The starting design was a 94-residue helical minibinder, modelled against a largely helical surface of arginine--tRNA ligase from Eubacteriales.

Target: MKTPGKVKLFLLTEKEETDLIGMLAAFPEEIRTAALTYDPSRITRYAIDLASCFHKFYNAHRVNCEDHALRDARVVLCNCVRIVIQNALTVLSVTAPERM

Starting binder: MSLKKLIKKYDKKYDKLLKKGKKPALGKIYYVILQIMEVFVEGDEKEDDDEIKDIFEMIFGKDVIKLIVKKLKNHPEYKKKFKKIFKIMEKILE

Predicted starting complex, target first:
């Protein structure tokens, strides 16, 4: 990932982008709520919902667009989604009982 | 800890149960990953498989996908349930 401080994240103004940013921003509170309620299924649902938000973004917009500043911002957004999905899975693996 | 390392730690427990003659379940981590992948293959329109392959590879990476494919080969009920996902993952791995 390029140097994040130079990436102009304020360029992410499309509905699908702002919805996705909002979902990403909700992750710490979702973890706190799941821990306080002993309910790891909330994290599973969050991860699926985040994937759905990302899918809508990916279908609506091109990450590799001609505006290089927007492209760089969209790459950061994609990397954040990847990182948060992986973190959600990590939390699930240490907290969830085996029932499958 | 990386997702690959996490899955391998999980597989160590799984293999230990197999050696004891037990029938371990698929494991929640694998099932949740497959549910996430299902988001990208479910739709009303025929989606480009190349696009879905790019998403799978970007989010999970080839190493994790390889582990999932190997595990599903031992669980035909889940391989059948996630048939399209399994075929896409096989194409990623060649």
């Amino acid at each position: 990932m390029k140097t994040p401080g130079k990436v102009k994240l304020f360029l992410l103004t499309e509905k699908e982008e702002t919805d996705l940013i909002g979902m990403l921003a909700a992750f710490p509170e979702e973890i706190r709520t799941a821990a306080l309620t002993y309910d790891p299924s909330r994290i599973t649902r969050y991860a699926i919902d985040l994937a759905s938000c990302f899918h809508k973004f990916y279908n609506a917009h091109r990450v590799n667009c001609e505006d290089h500043a927007l492209r760089d911002a969209r790459v950061v957004l994609c990397n954040c989604v990847r990182i948060v999905i992986q973190n959600a899975l990590t939390v699930l693996s240490v907290t969830a009982p085996e029932r499958m | 800890m990386s997702l690959k390392k996490l899955i391998k730690k999980y597989d160590k427990k799984y293999d230990k149960l197999l050696k004891k003659g037990k029938k371990p379940a698929l494991g929640k981590i694998y099932y949740v990953i497959l549910q996430i992948m299902e988001v990208f293959v479910e739709g009303d329109e025929k989606e480009d498989d190349d696009e879905i392959k790019d998403i799978f590879e970007m989010i999970f990476g080839k190493d994790v996908i390889k582990l999932i494919v190997k595990k599903l080969k031992n669980h035909p009920e889940y391989k059948k349930k996630f048939k399209k996902i399994f075929k896409i993952m096989e194409k990623i791995l060649e």

Binder helix 2 supplied much of the interface, laying V32, I33, Q35, V39 and F40 across the target helices bearing A51 and L89. Helix 3 rested against target F54, Y58, C78 and I85, and helix 1 against the stretch from target Q86 to S93. All structures and binding effects here are computed estimates awaiting experimental confirmation.

## Candidate 1

The first mutations were L3M, L6F and I29W. L3 had touched target Q86 and L89, L6 had met target T90 and S93, and I29 had grazed target L89 and S93. In silico, affinity declined relative to the start. The binder shifted, M3 and F6 held no lasting contacts, and W29 only brushed target V91, suggesting that the added bulk fitted poorly.

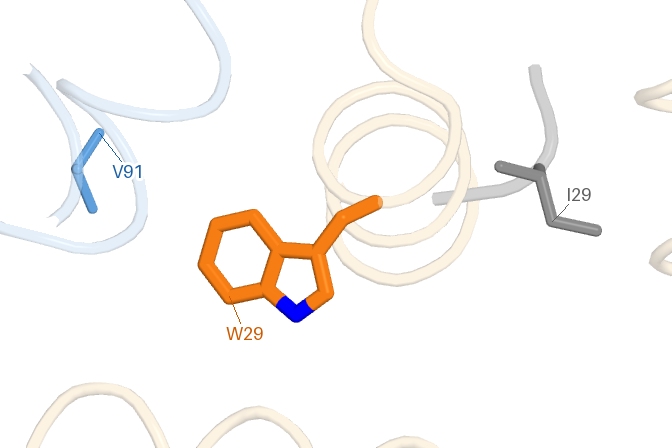
I29W near target V91, with the old binder overlaid on the new pose (old side chain gray, new orange, target blue). These views use one predicted model apiece and draw its polar contacts as dashes; the discussion ignores those that don't recur across predictions.

## Candidate 2

Y10L changed a residue grazing target E98, and V64I one without stable target contact. Predicted affinity increased over the start, and both mutations were carried forward. L10 still grazed target E98 and I64 stayed unengaged, but binder L6 gained target V94, perhaps because helix 1 settled differently.

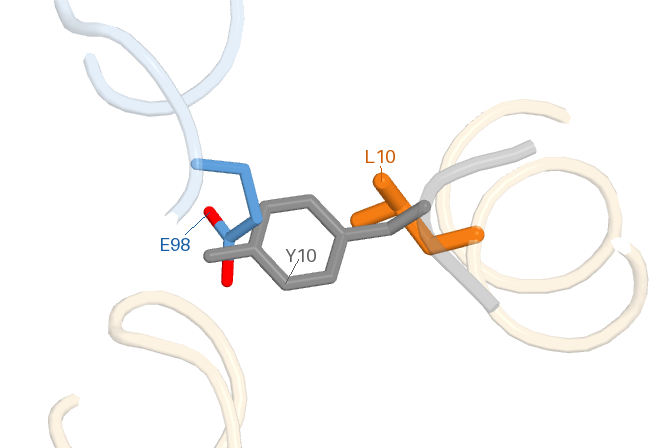
Y10L beside target E98.

## Candidate 3

V32T altered a valine lying against target T44 and L89, while G43L replaced a noncontacting loop glycine. This binder was expected to bind far less avidly than the best design so far. No reliable pose emerged; a hydroxyl in a nonpolar contact or reduced loop flexibility may have contributed.

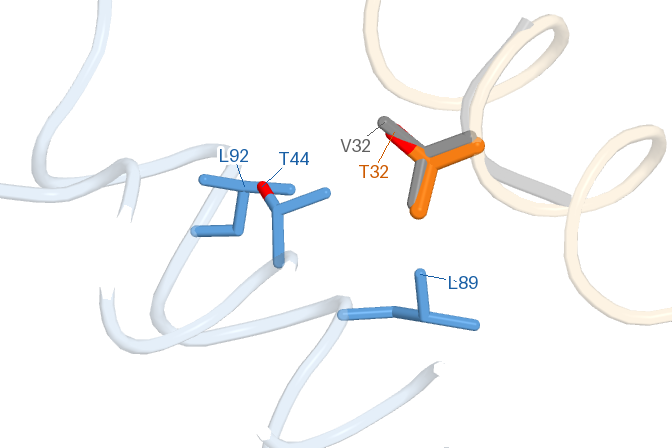
V32T with target T44, L89 and L92.

## Candidate 4

L10F, L26G and V32I came together. L10 had brushed target E98, L26 had shared a backbone hydrogen bond with target M100, and V32 had met target T44 and L89. Modelled engagement faded sharply against candidate 2. The binder's placement became uncertain, possibly because glycine loosened the loop or isoleucine crowded the interface.

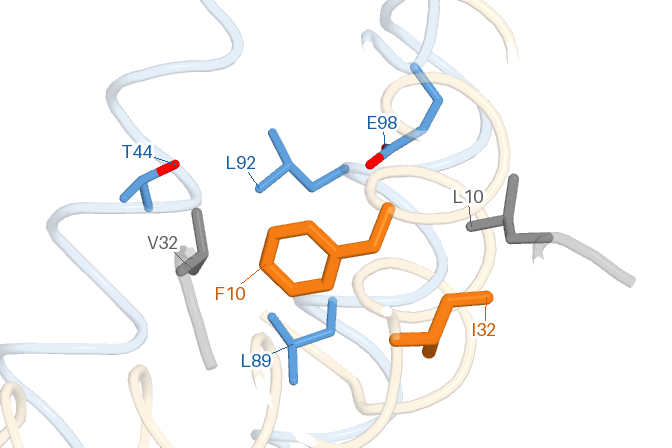
V32I and L10F overlaid on the earlier pose, with target T44, L89, L92 and E98.

## Candidate 5

M58R and I59V changed helix 3, where M58 had touched target F54 and C78, and I59 target F54 and I85. In silico, the pair greatly lowered affinity relative to candidate 2. No convincing complex formed, plausibly because a charge and a shorter side chain suited this hydrophobic patch poorly.

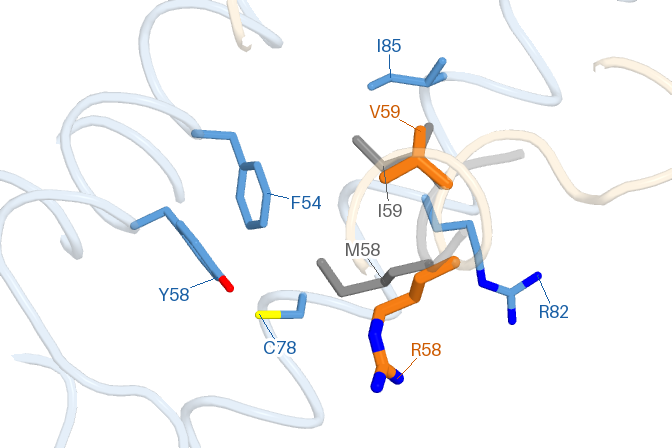
I59V and M58R with target F54, Y58, C78, R82 and I85.

## Candidate 6

Y14A, at a noncontacting position, joined V39E and E47L. V39 had rested on target A51 and S52, and E47 had hydrogen-bonded to target H55. Computed affinity declined steeply from the best design so far. The pose was unresolved, with a buried carboxylate and a lost hydrogen bond both possible causes.

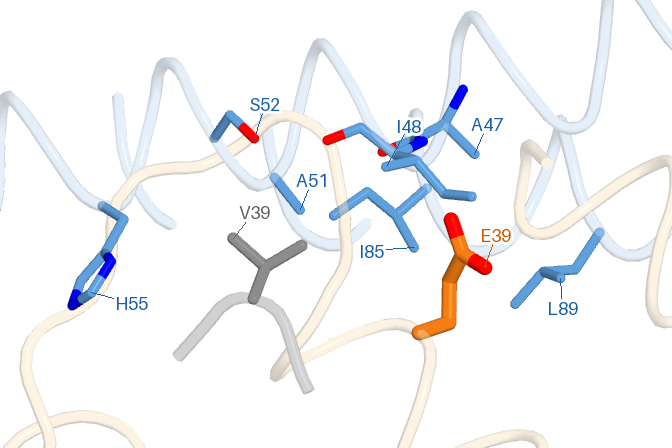
V39E overlaid on the earlier pose, with target A51, S52, H55 and nearby residues.

## Candidate 7

P24V replaced a loop proline without lasting target contact, and K28R a lysine skimming target L92, E98 and R99. Predicted affinity decreased greatly relative to candidate 2. R28 reached target A96 and made a backbone hydrogen bond to target E98; binder M58 gained target R82, while L6 lost target V94. These contacts did not readily explain so large a drop.

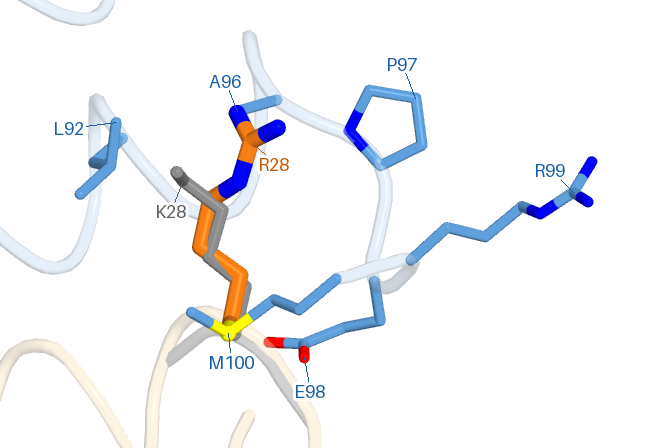
K28R with target L92 and A96 through M100.

## Candidate 8

This candidate combined L6F, V39S and E47K. L6 had touched target T90 and V94, V39 target A51 and S52, and E47 target H55 and N59. It was expected to bind much less avidly than candidate 2. No dependable pose remained, perhaps because serine offered less nonpolar surface and lysine could not accept a hydrogen bond as glutamate could.

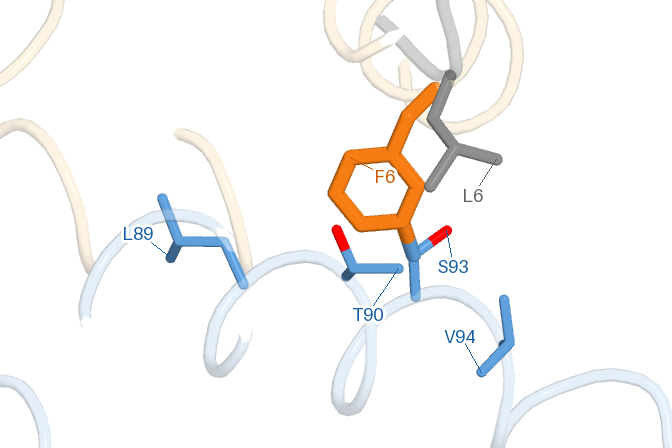
L6F with target L89, T90, S93 and V94.

## Candidate 9

A25V, V32T and F40Q changed residues touching, respectively, target M100, target T44 and L89, and target A51, F54 and H55. Predicted engagement fell far below the best design so far. The binder could not be placed reliably, and trading an aromatic ring for a polar amide was a plausible contributor.

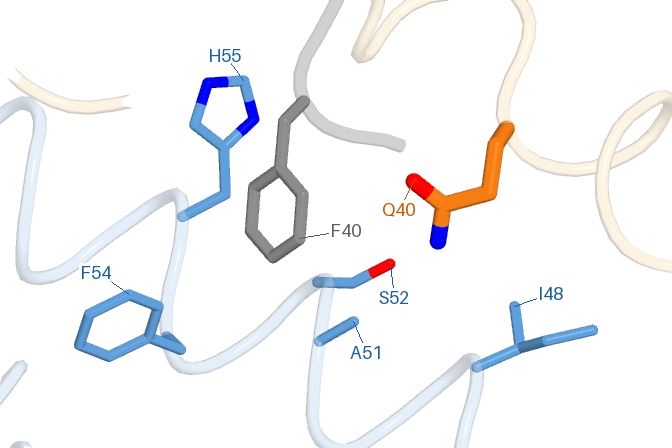
F40Q overlaid on the earlier pose, with target I48, A51, S52, F54 and H55.

## Candidate 10

Next came V32S, E45R and F60Y. V32 and F60 had both leaned on target L89, and E45 on target N59. In silico, these lowered affinity substantially against candidate 2. The binding mode became uncertain, possibly because the new hydroxyls suited the target's leucine poorly.

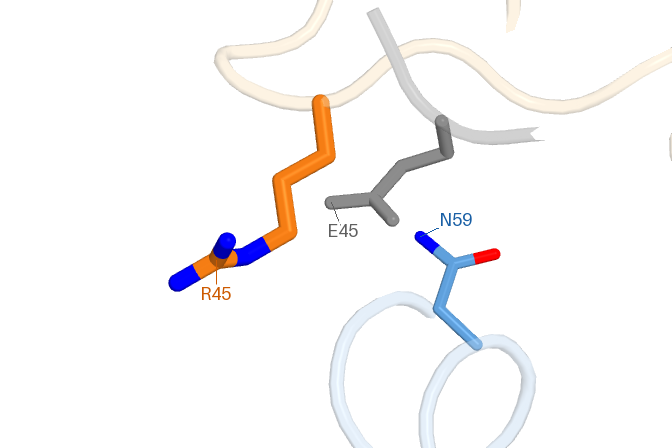
E45R overlaid on the earlier pose, beside target N59.

## Candidate 11

L17M and P24Y, both at noncontacting positions, accompanied V39F, where valine had sat against target A51 and S52. Computed affinity declined sharply relative to candidate 2. No trustworthy pose appeared; the helices may have lain too close at position 39 to admit a ring.

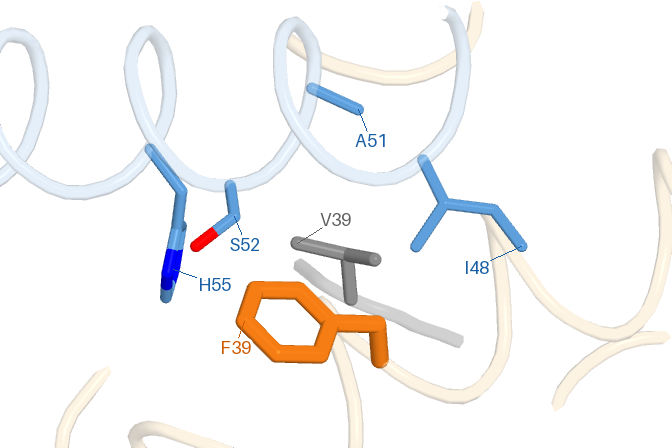
V39F with target I48, A51, S52 and H55.

## Candidate 12

The mutations were Y14W, E45I and F60W. Y14 had lacked a steady partner, E45 had touched target N59, and F60 target L89. Predicted affinity decreased markedly from the best design so far. The complex was poorly defined, perhaps through crowding by tryptophan or loss of a polar loop contact.

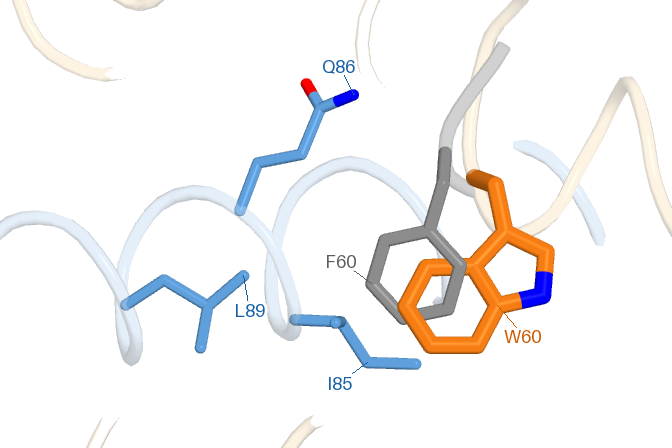
F60W with target I85, Q86 and L89.

## Candidate 13

I33A and I36G trimmed two isoleucines covering target L89, while F40M replaced the ring against target A51, F54 and H55. The binder was expected to bind far less avidly than candidate 2. It found no clear placement, probably reflecting lost hydrophobic surface and glycine's tendency to destabilize helices.

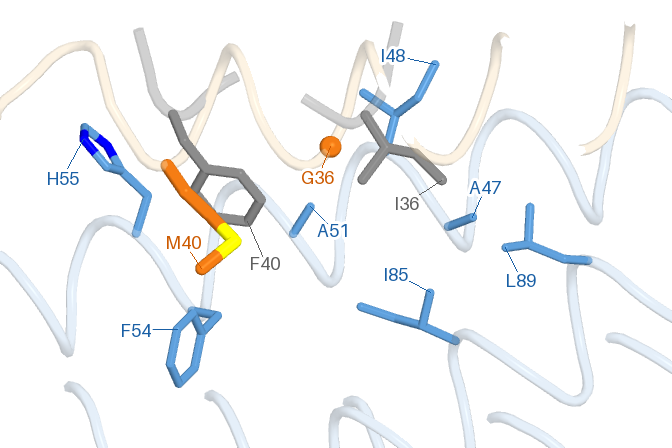
F40M and I36G with target residues including A51, F54, H55 and L89.

## Candidate 14

Q35T, I55F and I59V altered residues resting on target I48, target Y58, and target F54 and I85, respectively. Modelled engagement faded greatly compared with candidate 2. No credible pose resulted, as with the earlier I59V combination, although neither candidate isolated that mutation.

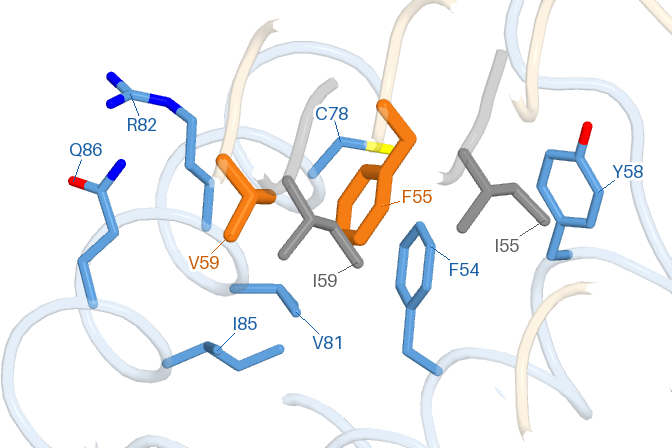
I59V and I55F with target residues including F54, Y58, I85 and Q86.

## Candidate 15

L3F, V32T and I55Y were combined. L3 had met target Q86 and L89, V32 target T44 and L89, and I55 target Y58. In silico, the mutations lowered affinity relative to candidate 2.

F3 kept the same partners, and Y55 added target F54, H55 and a hydrogen bond to target N59. However, T32 exchanged target T44 for L92, and binder L6 lost target V94. Those losses or threonine's polarity may have outweighed the gains, though V32T evidently did not always abolish the pose.

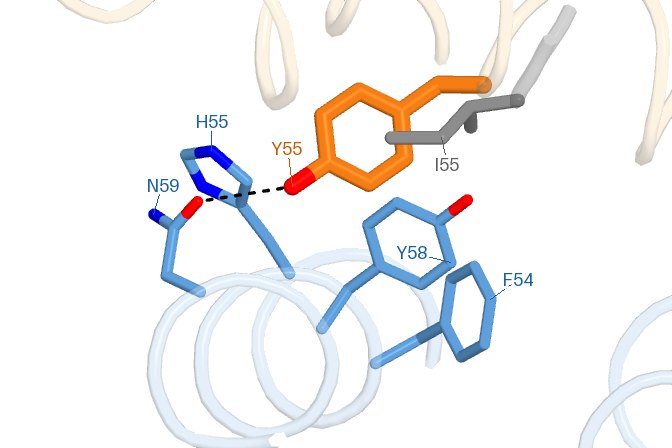
I55Y with target F54, H55, Y58 and N59.

## Candidate 16

This candidate carried M1S, L6K and M58F. M1 had grazed target T90, L6 had touched target T90 and V94, and M58 target F54 and C78. It was expected to bind more avidly than candidate 2, and all three mutations were kept.

S1 brushed target Q86, and K6 retained leucine's partners, presumably through its aliphatic stem. F58 lay against target C78, N79 and R82, where a broad ring may have fitted better, but no mutation could be credited alone.

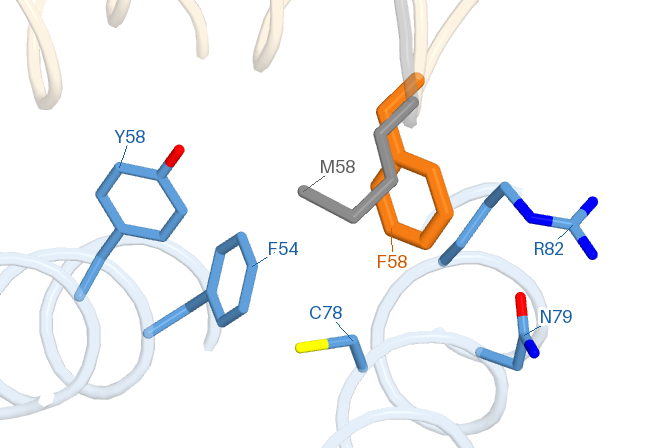
M58F with target F54, Y58, C78, N79 and R82.

## The resulting design

Candidate 16 was the overall best, carrying M1S, L6K, Y10L, M58F and V64I. Its interface was confidently modelled, and its predicted binding was far better than the start's.

Final binder: SSLKKKIKKLDKKYDKLLKKGKKPALGKIYYVILQIMEVFVEGDEKEDDDEIKDIFEFIFGKDIIKLIVKKLKNHPEYKKKFKKIFKIMEKILE

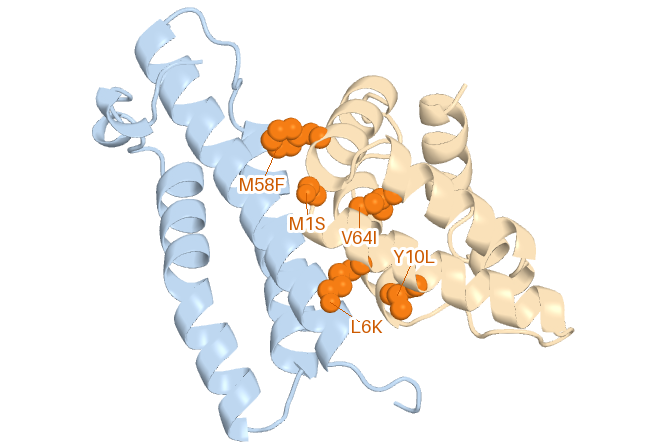
The final complex, with the target pale blue, the binder pale orange and the changed side chains as orange spheres.

For this target, the predictions favored a closely fitted hydrophobic face, although grouped mutations left individual preferences tentative. On the binder, that meant V32, I33, I36 and F60 around target L89, compact V39 against target A51 and S52, aromatic F40 and aliphatic I59 against target F54, and I55 against target Y58. They also favored keeping binder E47 to hydrogen-bond with target H55 and L3 against target Q86 and L89, with phenylalanine accommodated at position 58 and leucine or lysine at 6.

Combinations to avoid, by these predictions, put polar side chains at binder positions 32, 39 or 40 or arginine at 58, shortened 33, 36 or 59, or placed larger aromatics at 6, 39, 55 or 60.